Mutating an antibody Fv against a DUF551 protein

A loop aspartate of the target, a DUF551 domain-containing protein from Enterobacterales, sits among three antibody loops, held by two tyrosines, a serine and an arginine.

Target sequence: MQGTNWVKVSERLPENGEQVLVVDIDGFIYLATHEYCSFQIITKEDGELIETVARFVTHWMPLPPIPEGE

Starting Fv: VH: EVQLVQSGAEVKKPGESLKISCKGSGYSSTNYYDGWVRQMPGKGLEWMGYIIIYPNRARYSEKFKVQVTISADKSISTAYLQWSSLKASDTAMYYCARGDYFYVSPDSDFVWGQGTLVTVSS VL: DIVMTQTPLSLSVTPGQPASISCRSSQSLLYYNGKNLLHWYLQKPGQSPQLLIYEASNRASGVPDRFSGSGSGTDFTLKISRVEAEDVGVYYCMQEKTSIPTFGQGTKVEIK

The predicted pose of the binder on its target:
Amino acid sequence: MQGTNWVKVSERLPENGEQVLVVDIDGFIYLATHEYCSFQIITKEDGELIETVARFVTHWMPLPPIPEGE
Amino acid sequence: EVQLVQSGAEVKKPGESLKISCKGSGYSSTNYYDGWVRQMPGKGLEWMGYIIIYPNRARYSEKFKVQVTISADKSISTAYLQWSSLKASDTAMYYCARGDYFYVSPDSDFVWGQGTLVTVSS
Amino acid sequence: DIVMTQTPLSLSVTPGQPASISCRSSQSLLYYNGKNLLHWYLQKPGQSPQLLIYEASNRASGVPDRFSGSGSGTDFTLKISRVEAEDVGVYYCMQEKTSIPTFGQGTKVEIK
């Protein structure tokens, strides 16, 4: 069923190195980079930014275009 | 080292309320979840649900979703399991388990509490 | 819900002999990245559960190599090549592919 830009990870993965939006099984959306069947994200731990891997990803989509102007 | 310490054993009567706790120490991450697992006497393990600490969202197994409330106070690294009205069938051992919400290590293990025995009898 | 079915539910084993426990899921546990989200736990008498095998076949830290896991999709096996007295307890498979994990019924392993 089409109606959104979300792609199931079971159907197709983005290219390696592609920055995408992901959604997980709990409905959280993250900015992620896809690398070899893994979605890398940045999280905040004790005030520090760390790179880690999103665990429960179900769908991804291309980033929306940057708004014009401004 | 991460440790989970659960509140002490409880002896209650049917119809009473109860709130048990699971306090973490040594854990520096805010990206974790605390789950609750029931083990009835002589029976197996059953996941009841969990709470994601940020943004403090609970999820429940269908079996338990109206029977208990899972909550947390992240300022003291503590999760709670609560009944508004206990039944004799709630007699069980209750474990808490804390897991990383994101992969930090390949073996992604839960840290388990020691268990809280709840006995509900007339 | 994904239903996890273990067989047998009970084993009585002579020390030094092998043991094998089967776990079947009602749906495939294979995740998009090629990993099976199936784990094995041991609960020794009076203790909290402890992880033995993660992602079907990987031994957790500190677990002896007499424990091995295999399988993919819906059928999984835990093997103990030589059962020792310290291996007594209840073994559970657990899936982590759904938001709420589910355990198998457990397999009680005893020494005879």
């Amino acid at each position: 069923m089409q109606g959104t830009n979300w792609v199931k990870v079971s159907e197709r993965l983005p290219e390696n190195g592609e920055q995408v939006l992901v959604v997980d099984i709990d409905g959280f959306i993250y900015l992620a980079t896809h690398e070899y069947c893994s979605f890398q994200i940045i999280t905040k731990e004790d005030g520090e930014l760390i790179e880690t891997v999103a665990r429960f990803v179900t769908h991804w989509m291309p980033l929306p275009p940057i708004p014009e102007g401004e | 080292e991460v440790q989970l310490v659960q509140s002490g054993a409880e002896v209650k009567k049917p119809g009473e309320s109860l709130k048990i706790s699971c306090k973490g120490s040594g854990y520096s991450s805010t990206n974790y979840y605390d789950g609750w697992v029931r083990q009835m006497p002589g029976k197996g393990l059953e996941w009841m649900g969990y709470i994601i600490i940020y943004p403090n969202r609970a999820r429940y197994s269908e079996k338990f979703k109206v029977q208990v409330t899972i909550s947390a106070d992240k300022s003291i690294s503590t999760a709670y399991l609560q009944w508004s009205s206990l039944k004799a069938s709630d007699t069980a051992m209750y474990y808490c388990a804390r897991g990383d919400y994101f992969y930090v290590s390949p073996d992604s293990d839960f840290v388990w509490g020691q268990g809280t025995l709840v006995t509900v009898s007339s | 819900d994904i239903v996890m079915t273990q067989t047998p539910l009970s084993l009585s084993v002579t020390p030094g002999q092998p043991a094998s426990i089967s776990c079947r899921s009602s749906q495939s546990l294979l995740y998009y990245n090629g990993k099976n989200l199936l784990h094995w736990y041991l609960q020794k008498p009076g203790q909290s559960p402890q992880l033995l095998i993660y992602e079907a076949s990987n031994r957790a830290s500190g677990v002896p190599d007499r424990f091995s896991g295999s399988g993919s999709g819906t059928d999984f096996t835990l093997k103990i090549s030589r059962v020792e007295a310290e291996d007594v307890g209840v073994y559970y498979c657990m899936q982590e592919k759904t938001s709420i994990p589910t355990f198998g019924q457990g397999t009680k392993v005893e020494i005879k």

Every structure and every effect on binding here is a model's estimate, plausible perhaps, but never measured. HC and LC mark the antibody's heavy and light chains, each numbered sequentially, and untagged residues belong to the target. The aspartate is Asp26. CDR-H2 covers nearby Phe28, CDR-H3 pairs with the backbone of Val53, and CDR-L1 reaches Val9 and Phe39.

Step 1 is HC Asn31→Glu + HC Tyr103→Gln. The asparagine hydrogen-bonds to Glu45, while the tyrosine lies against Val53 and target Arg55 and makes backbone bonds to Thr52 and Val53. The pair is computed to be unfavorable, and no reliable complex emerges. Repulsion from Glu45 or lost aromatic packing could be responsible.

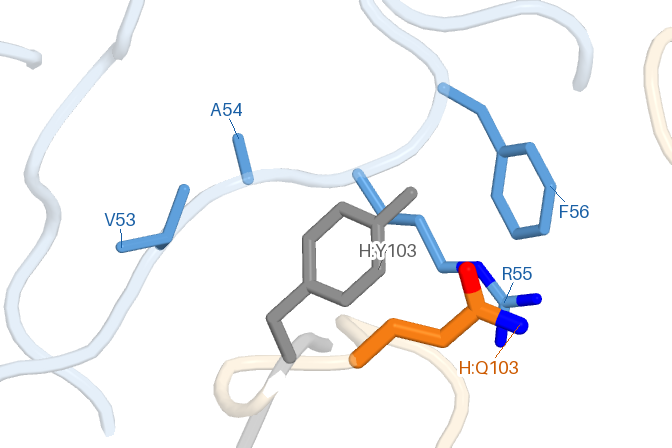
HC Tyr103→Gln overlaid on the parent pose near target Val53 and Arg55, with the old side chain gray, the new one orange and target residues blue. Here and below, any dashes link polar atoms that lie close in one sampled model; a bond that most other predictions lack is treated as absent in the text.

Step 2 is HC Phe102→Trp + LC Thr98→Ala. The CDR-H3 phenylalanine nestles among Tyr30, Ile41, Thr43, Thr52 and Ala54, and the threonine grazes Ile25. The computed effect is unfavorable. The Fv cannot be placed with confidence, perhaps because tryptophan overfills that patch.

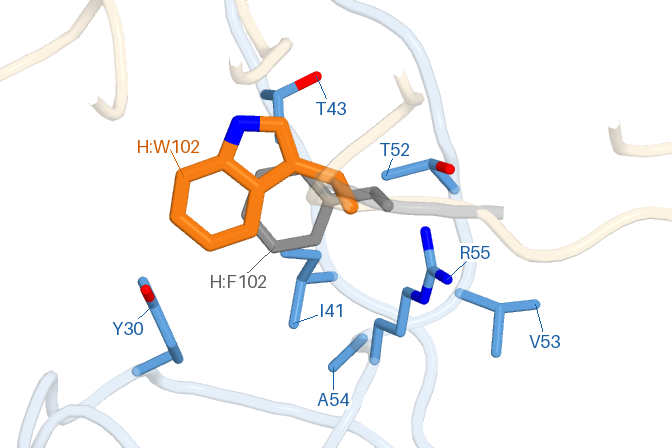
HC Phe102→Trp among target Tyr30, Ile41, Thr43 and Thr52.

Step 3, LC Asn33→Ile, alters a CDR-L1 residue resting on Cys37. It is computed to be unfavorable and leaves the pose uncertain. That small contact does not explain the result.

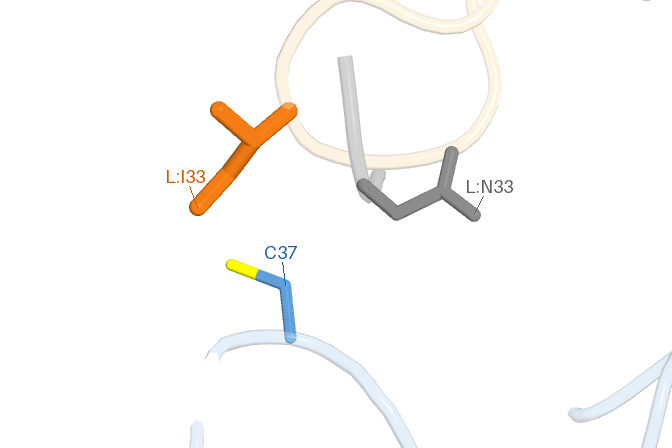
LC Asn33→Ile overlaid on the parent pose beside target Cys37.

Step 4 is HC Pro55→Arg + LC Ser99→Arg. The proline touches Phe28, and the serine touches Ile25 and hydrogen-bonds to Asp26. Computed to be favorable, this becomes the parent sequence. HC Arg55 stays on Phe28 and adds a hydrogen bond to Tyr30. LC Arg99 leans on Ile25 and bonds to its backbone, while LC Tyr32 leaves Cys37. Long, positive side chains plausibly suit this acidic neighborhood, though either mutation could carry the gain.

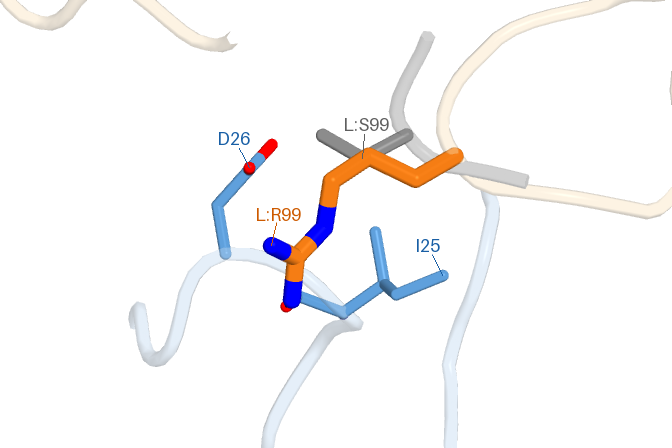
LC Ser99→Arg beside target Ile25 and Asp26.

Step 5 is HC Arg59→Lys + LC Thr98→Val. The arginine forms a salt bridge with Asp26 and bonds to its backbone, and the threonine brushes Ile25 and Phe56. The change is computed to be about neutral and is not kept. Lysine preserves the salt bridge, which may be enough, and valine still brushes Ile25.

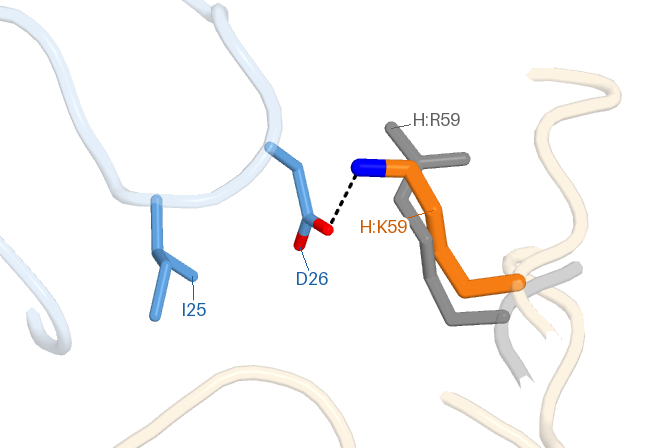
HC Arg59→Lys beside target Ile25 and Asp26.

Step 6, HC Arg57→Phe, replaces a CDR-H2 residue that bonds to the Asp26 backbone and rests on Phe28. It is computed to be favorable and joins the parent sequence. The ring covers both residues, although HC positions 57 and 59 lose their bonds to the Asp26 backbone. Aromatic packing apparently outweighs them.

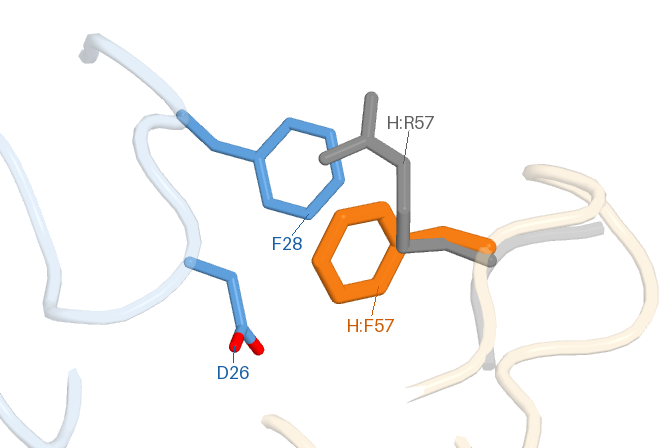
HC Arg57→Phe with target Asp26 and Phe28.

Step 7 is HC Tyr103→Glu + LC Leu37→Gln. The tyrosine contacts Thr52, Val53 and target Arg55, whereas the leucine has no lasting partner on the target. The computed outcome is favorable, and both mutations carry forward. Glutamate retains the backbone bonds and packing, glutamine stays off the target, and LC Tyr32 gains packing and a hydrogen bond at Val57. Negative charge near target Arg55 may help, though no salt bridge appears, or glutamine may subtly reshape CDR-L1.

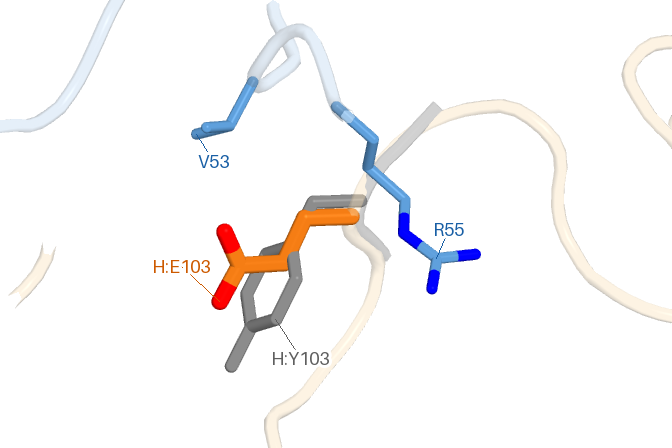
HC Tyr103→Glu with target Val53 and Arg55.

Step 8 is HC Val104→Gly + LC Tyr31→Glu. The valine makes no consistent target contact, and the tyrosine hydrogen-bonds to the Phe56 backbone. Together they are computed to be roughly neutral, so the parent sequence stands. Neither new residue engages the target, suggesting that the bond is dispensable.

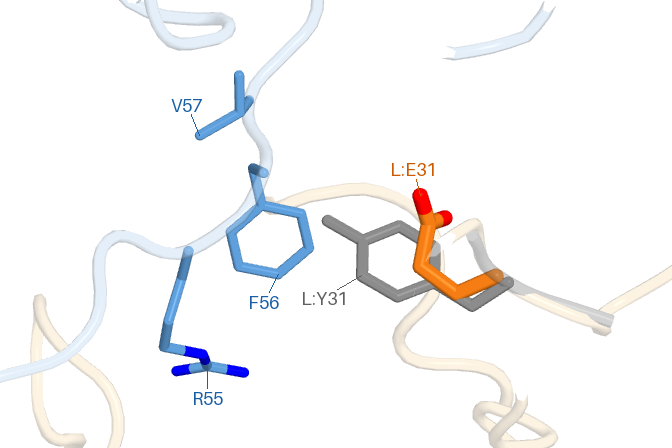
LC Tyr31→Glu near target Arg55, Phe56 and Val57.

Step 9 is HC Tyr50→Phe + HC Arg55→Leu. The tyrosine touches and hydrogen-bonds to Asp26, while the arginine spans Phe28 and Tyr30. This is computed to be strongly unfavorable, with no dependable pose. Neither new side chain can hydrogen-bond, a likely cost that cannot be divided between them.

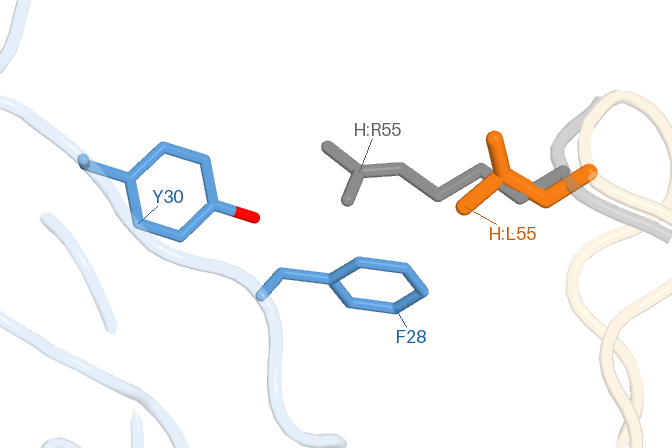
HC Arg55→Leu overlaid on the parent pose near target Phe28 and Tyr30.

Step 10, HC Tyr50→Val + HC Phe57→Leu, changes two rings that contact Asp26, the latter also meeting Phe28. The result is computed to be unfavorable. Valine falls short of the target and leucine keeps only Phe28. HC Ile52 picks up Asp26, but probably cannot substitute for the rings.

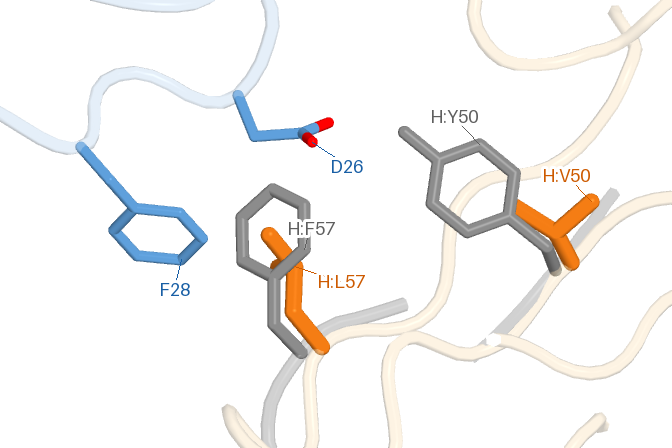
HC Tyr50→Val + HC Phe57→Leu with target Asp26 and Phe28.

Step 11 is LC Tyr31→Glu alone, replacing the residue bonded to the Phe56 backbone. Its computed effect is about neutral, and it is not adopted. Glutamate makes no lasting contact, again implying that the bond matters little.

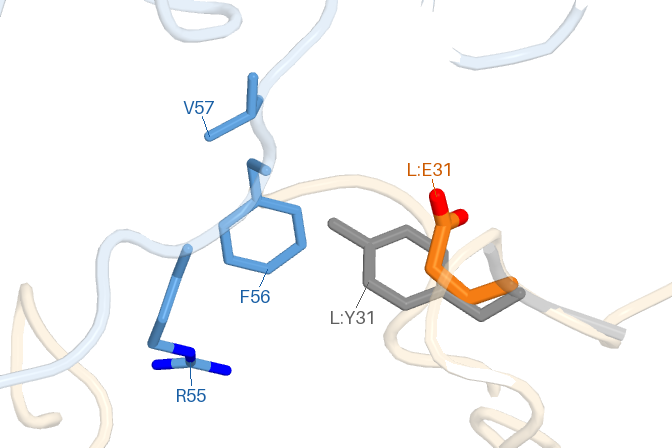
LC Tyr31→Glu beside target Arg55, Phe56 and Val57.

Step 12 is HC Phe57→Ile + LC Tyr32→Arg. The phenylalanine covers Asp26 and Phe28, while the tyrosine lies on Val9, Phe39 and Val57 and bonds to the Val57 backbone. The combination is computed to be strongly unfavorable. Isoleucine retains only Phe28, the new arginine touches only Cys37, and HC Arg55 loses its Tyr30 bond. A charge is probably a poor match for the tyrosine's hydrophobic patch, though both mutations may contribute.

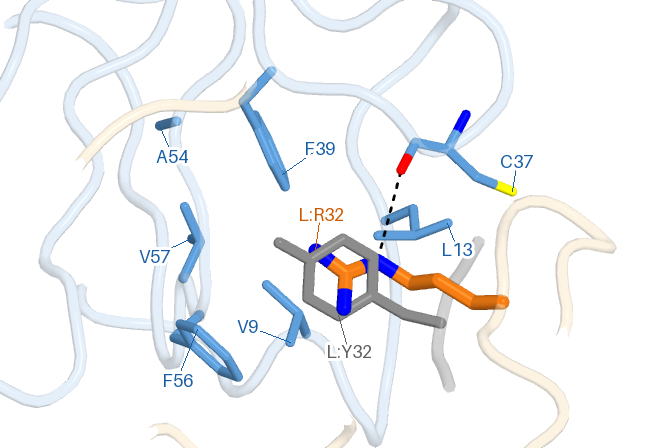
LC Tyr32→Arg among target Val9, Cys37, Phe39 and Val57.

Step 13 is HC Arg55→Leu + LC Arg99→Tyr. The first arginine contacts Phe28 and Tyr30. The second now forms a salt bridge with Asp26 and rests on Phe56, close to the like charge of target Arg55. The computed outcome is strongly unfavorable, and the pose is unresolved. Lost polar contacts are a plausible cause. Both variants with HC Leu55 fare badly, but neither isolates it.

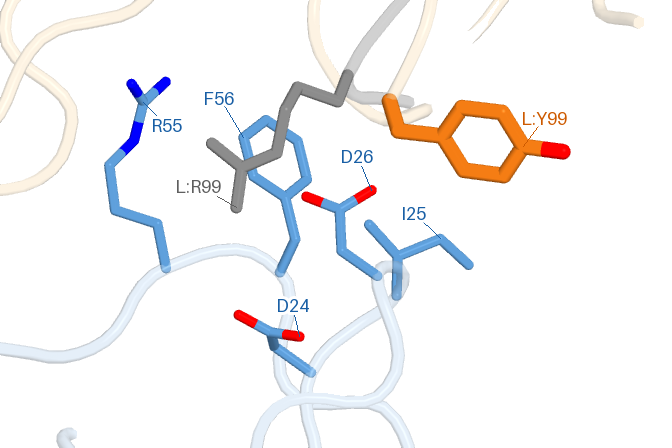
LC Arg99→Tyr overlaid on the parent pose near target Asp26, Arg55 and Phe56.

Step 14, LC Tyr31→Gln, puts an amide in place of the phenol bonded to the Phe56 backbone. It is computed to be essentially neutral, leaving the parent sequence unchanged. Glutamine only skims Phe56, consistent with a tolerant position.

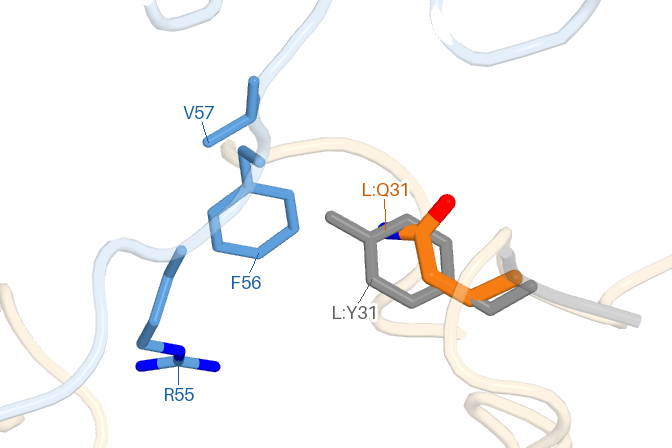
LC Tyr31→Gln near target Arg55, Phe56 and Val57.

Step 15 is HC Ser29→Asn + HC Tyr101→Pro. The serine hydrogen-bonds to Glu45, and the CDR-H3 tyrosine bonds to Asp24 and Asp26 while lying against Phe28. These are computed to be unfavorable. Asparagine merely grazes Glu45, HC Asn31 loses its bond there, and proline just brushes target Arg55. Losses at either acidic site could account for this.

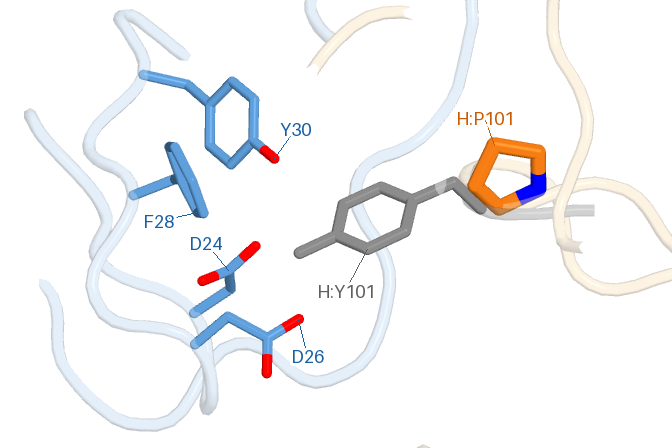
HC Tyr101→Pro with target Asp24, Asp26, Phe28 and Tyr30.

Step 16 is LC Tyr32→Leu + LC Glu96→Phe. The tyrosine spans Val9, Phe39 and Val57, and the CDR-L3 glutamate forms a salt bridge with target Arg55. The computed effect is strongly unfavorable. Leucine reaches only Val9, phenylalanine lies against target Arg55 and Phe56, and the HC Asp100 backbone loses its bond to that arginine. The new packing seems a poor trade for the charge pair and the tyrosine's reach.

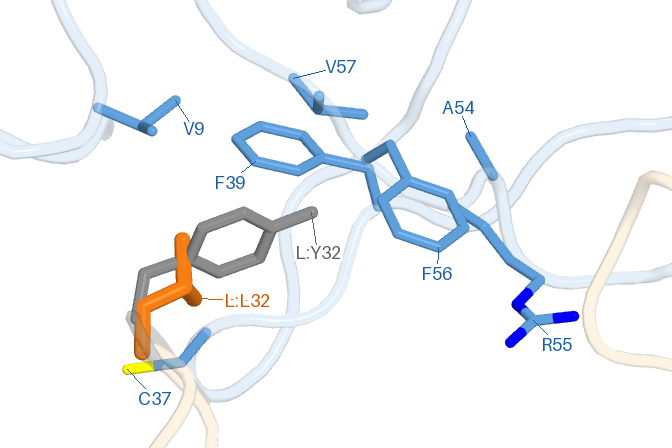
LC Tyr32→Leu among target Val9, Phe39 and Val57.

Step 17, HC Tyr101→Lys, changes the residue linking Asp24, Asp26 and Phe28. It is computed to be strongly unfavorable. Yet lysine forms salt bridges with both aspartates, keeps Phe28, and adds hydrogen bonds with Tyr30 and the target Arg55 backbone, while LC Tyr32 loses its Val57 bond. The contacts do not explain so large a drop. Burying a flexible, charged group may cost more than its pairings repay.

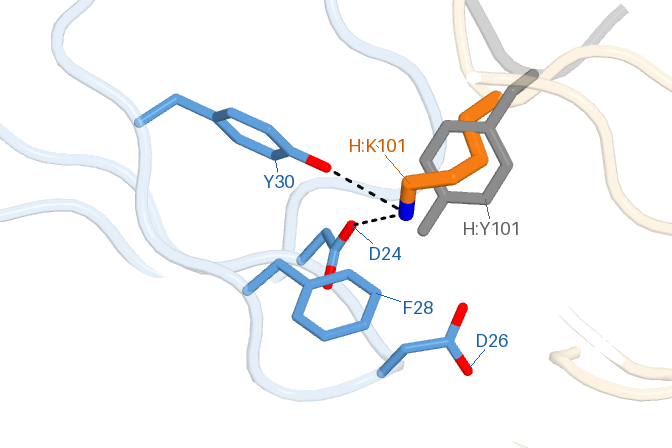
HC Tyr101→Lys with target Asp24, Asp26, Phe28 and Tyr30.

The best design is the parent sequence from step 7, carrying HC Pro55→Arg + HC Arg57→Phe + HC Tyr103→Glu + LC Leu37→Gln + LC Ser99→Arg. It is computed to be far more favorable than the start, with moderate confidence in its predicted interface.

Final Fv: VH: EVQLVQSGAEVKKPGESLKISCKGSGYSSTNYYDGWVRQMPGKGLEWMGYIIIYRNFARYSEKFKVQVTISADKSISTAYLQWSSLKASDTAMYYCARGDYFEVSPDSDFVWGQGTLVTVSS VL: DIVMTQTPLSLSVTPGQPASISCRSSQSLLYYNGKNQLHWYLQKPGQSPQLLIYEASNRASGVPDRFSGSGSGTDFTLKISRVEAEDVGVYYCMQEKTRIPTFGQGTKVEIK

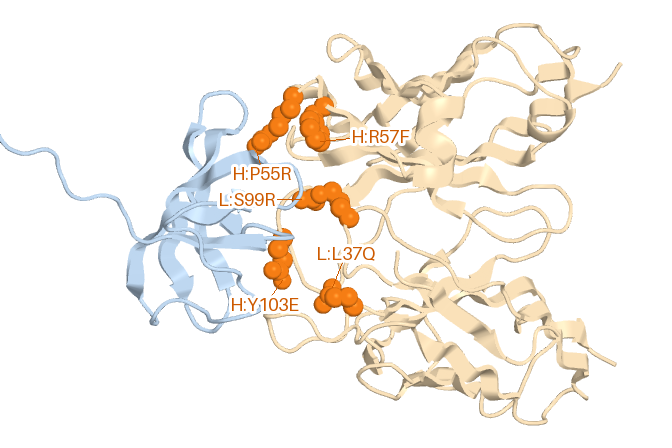
The final complex, with the target pale blue, the Fv pale orange and side chains that differ from the start as orange spheres.

The predictions favor aromatic rings and positive charges around Asp24, Asp26 and Phe28. The clearest evidence supports tyrosine at HC 101 and phenylalanine at HC 57, where single mutations show a ring outperforming a charge. Paired mutations suggest tyrosine at HC 50, arginine at HC 55 and LC 99, and either arginine or lysine at HC 59.

Elsewhere, also on paired evidence, they favor HC Phe102 against Tyr30 and Ile41, LC Tyr32 across Val9, Phe39 and Val57, and glutamates at LC 96 and HC 103 near target Arg55, the latter accompanied by LC Gln37. LC 31 tolerates glutamate or glutamine. The predictions disfavor lysine at HC 101 and isoleucine at LC 33 and, less certainly, tryptophan at HC 102 or aliphatic replacements at HC 50, HC 55, HC 57 and LC 32.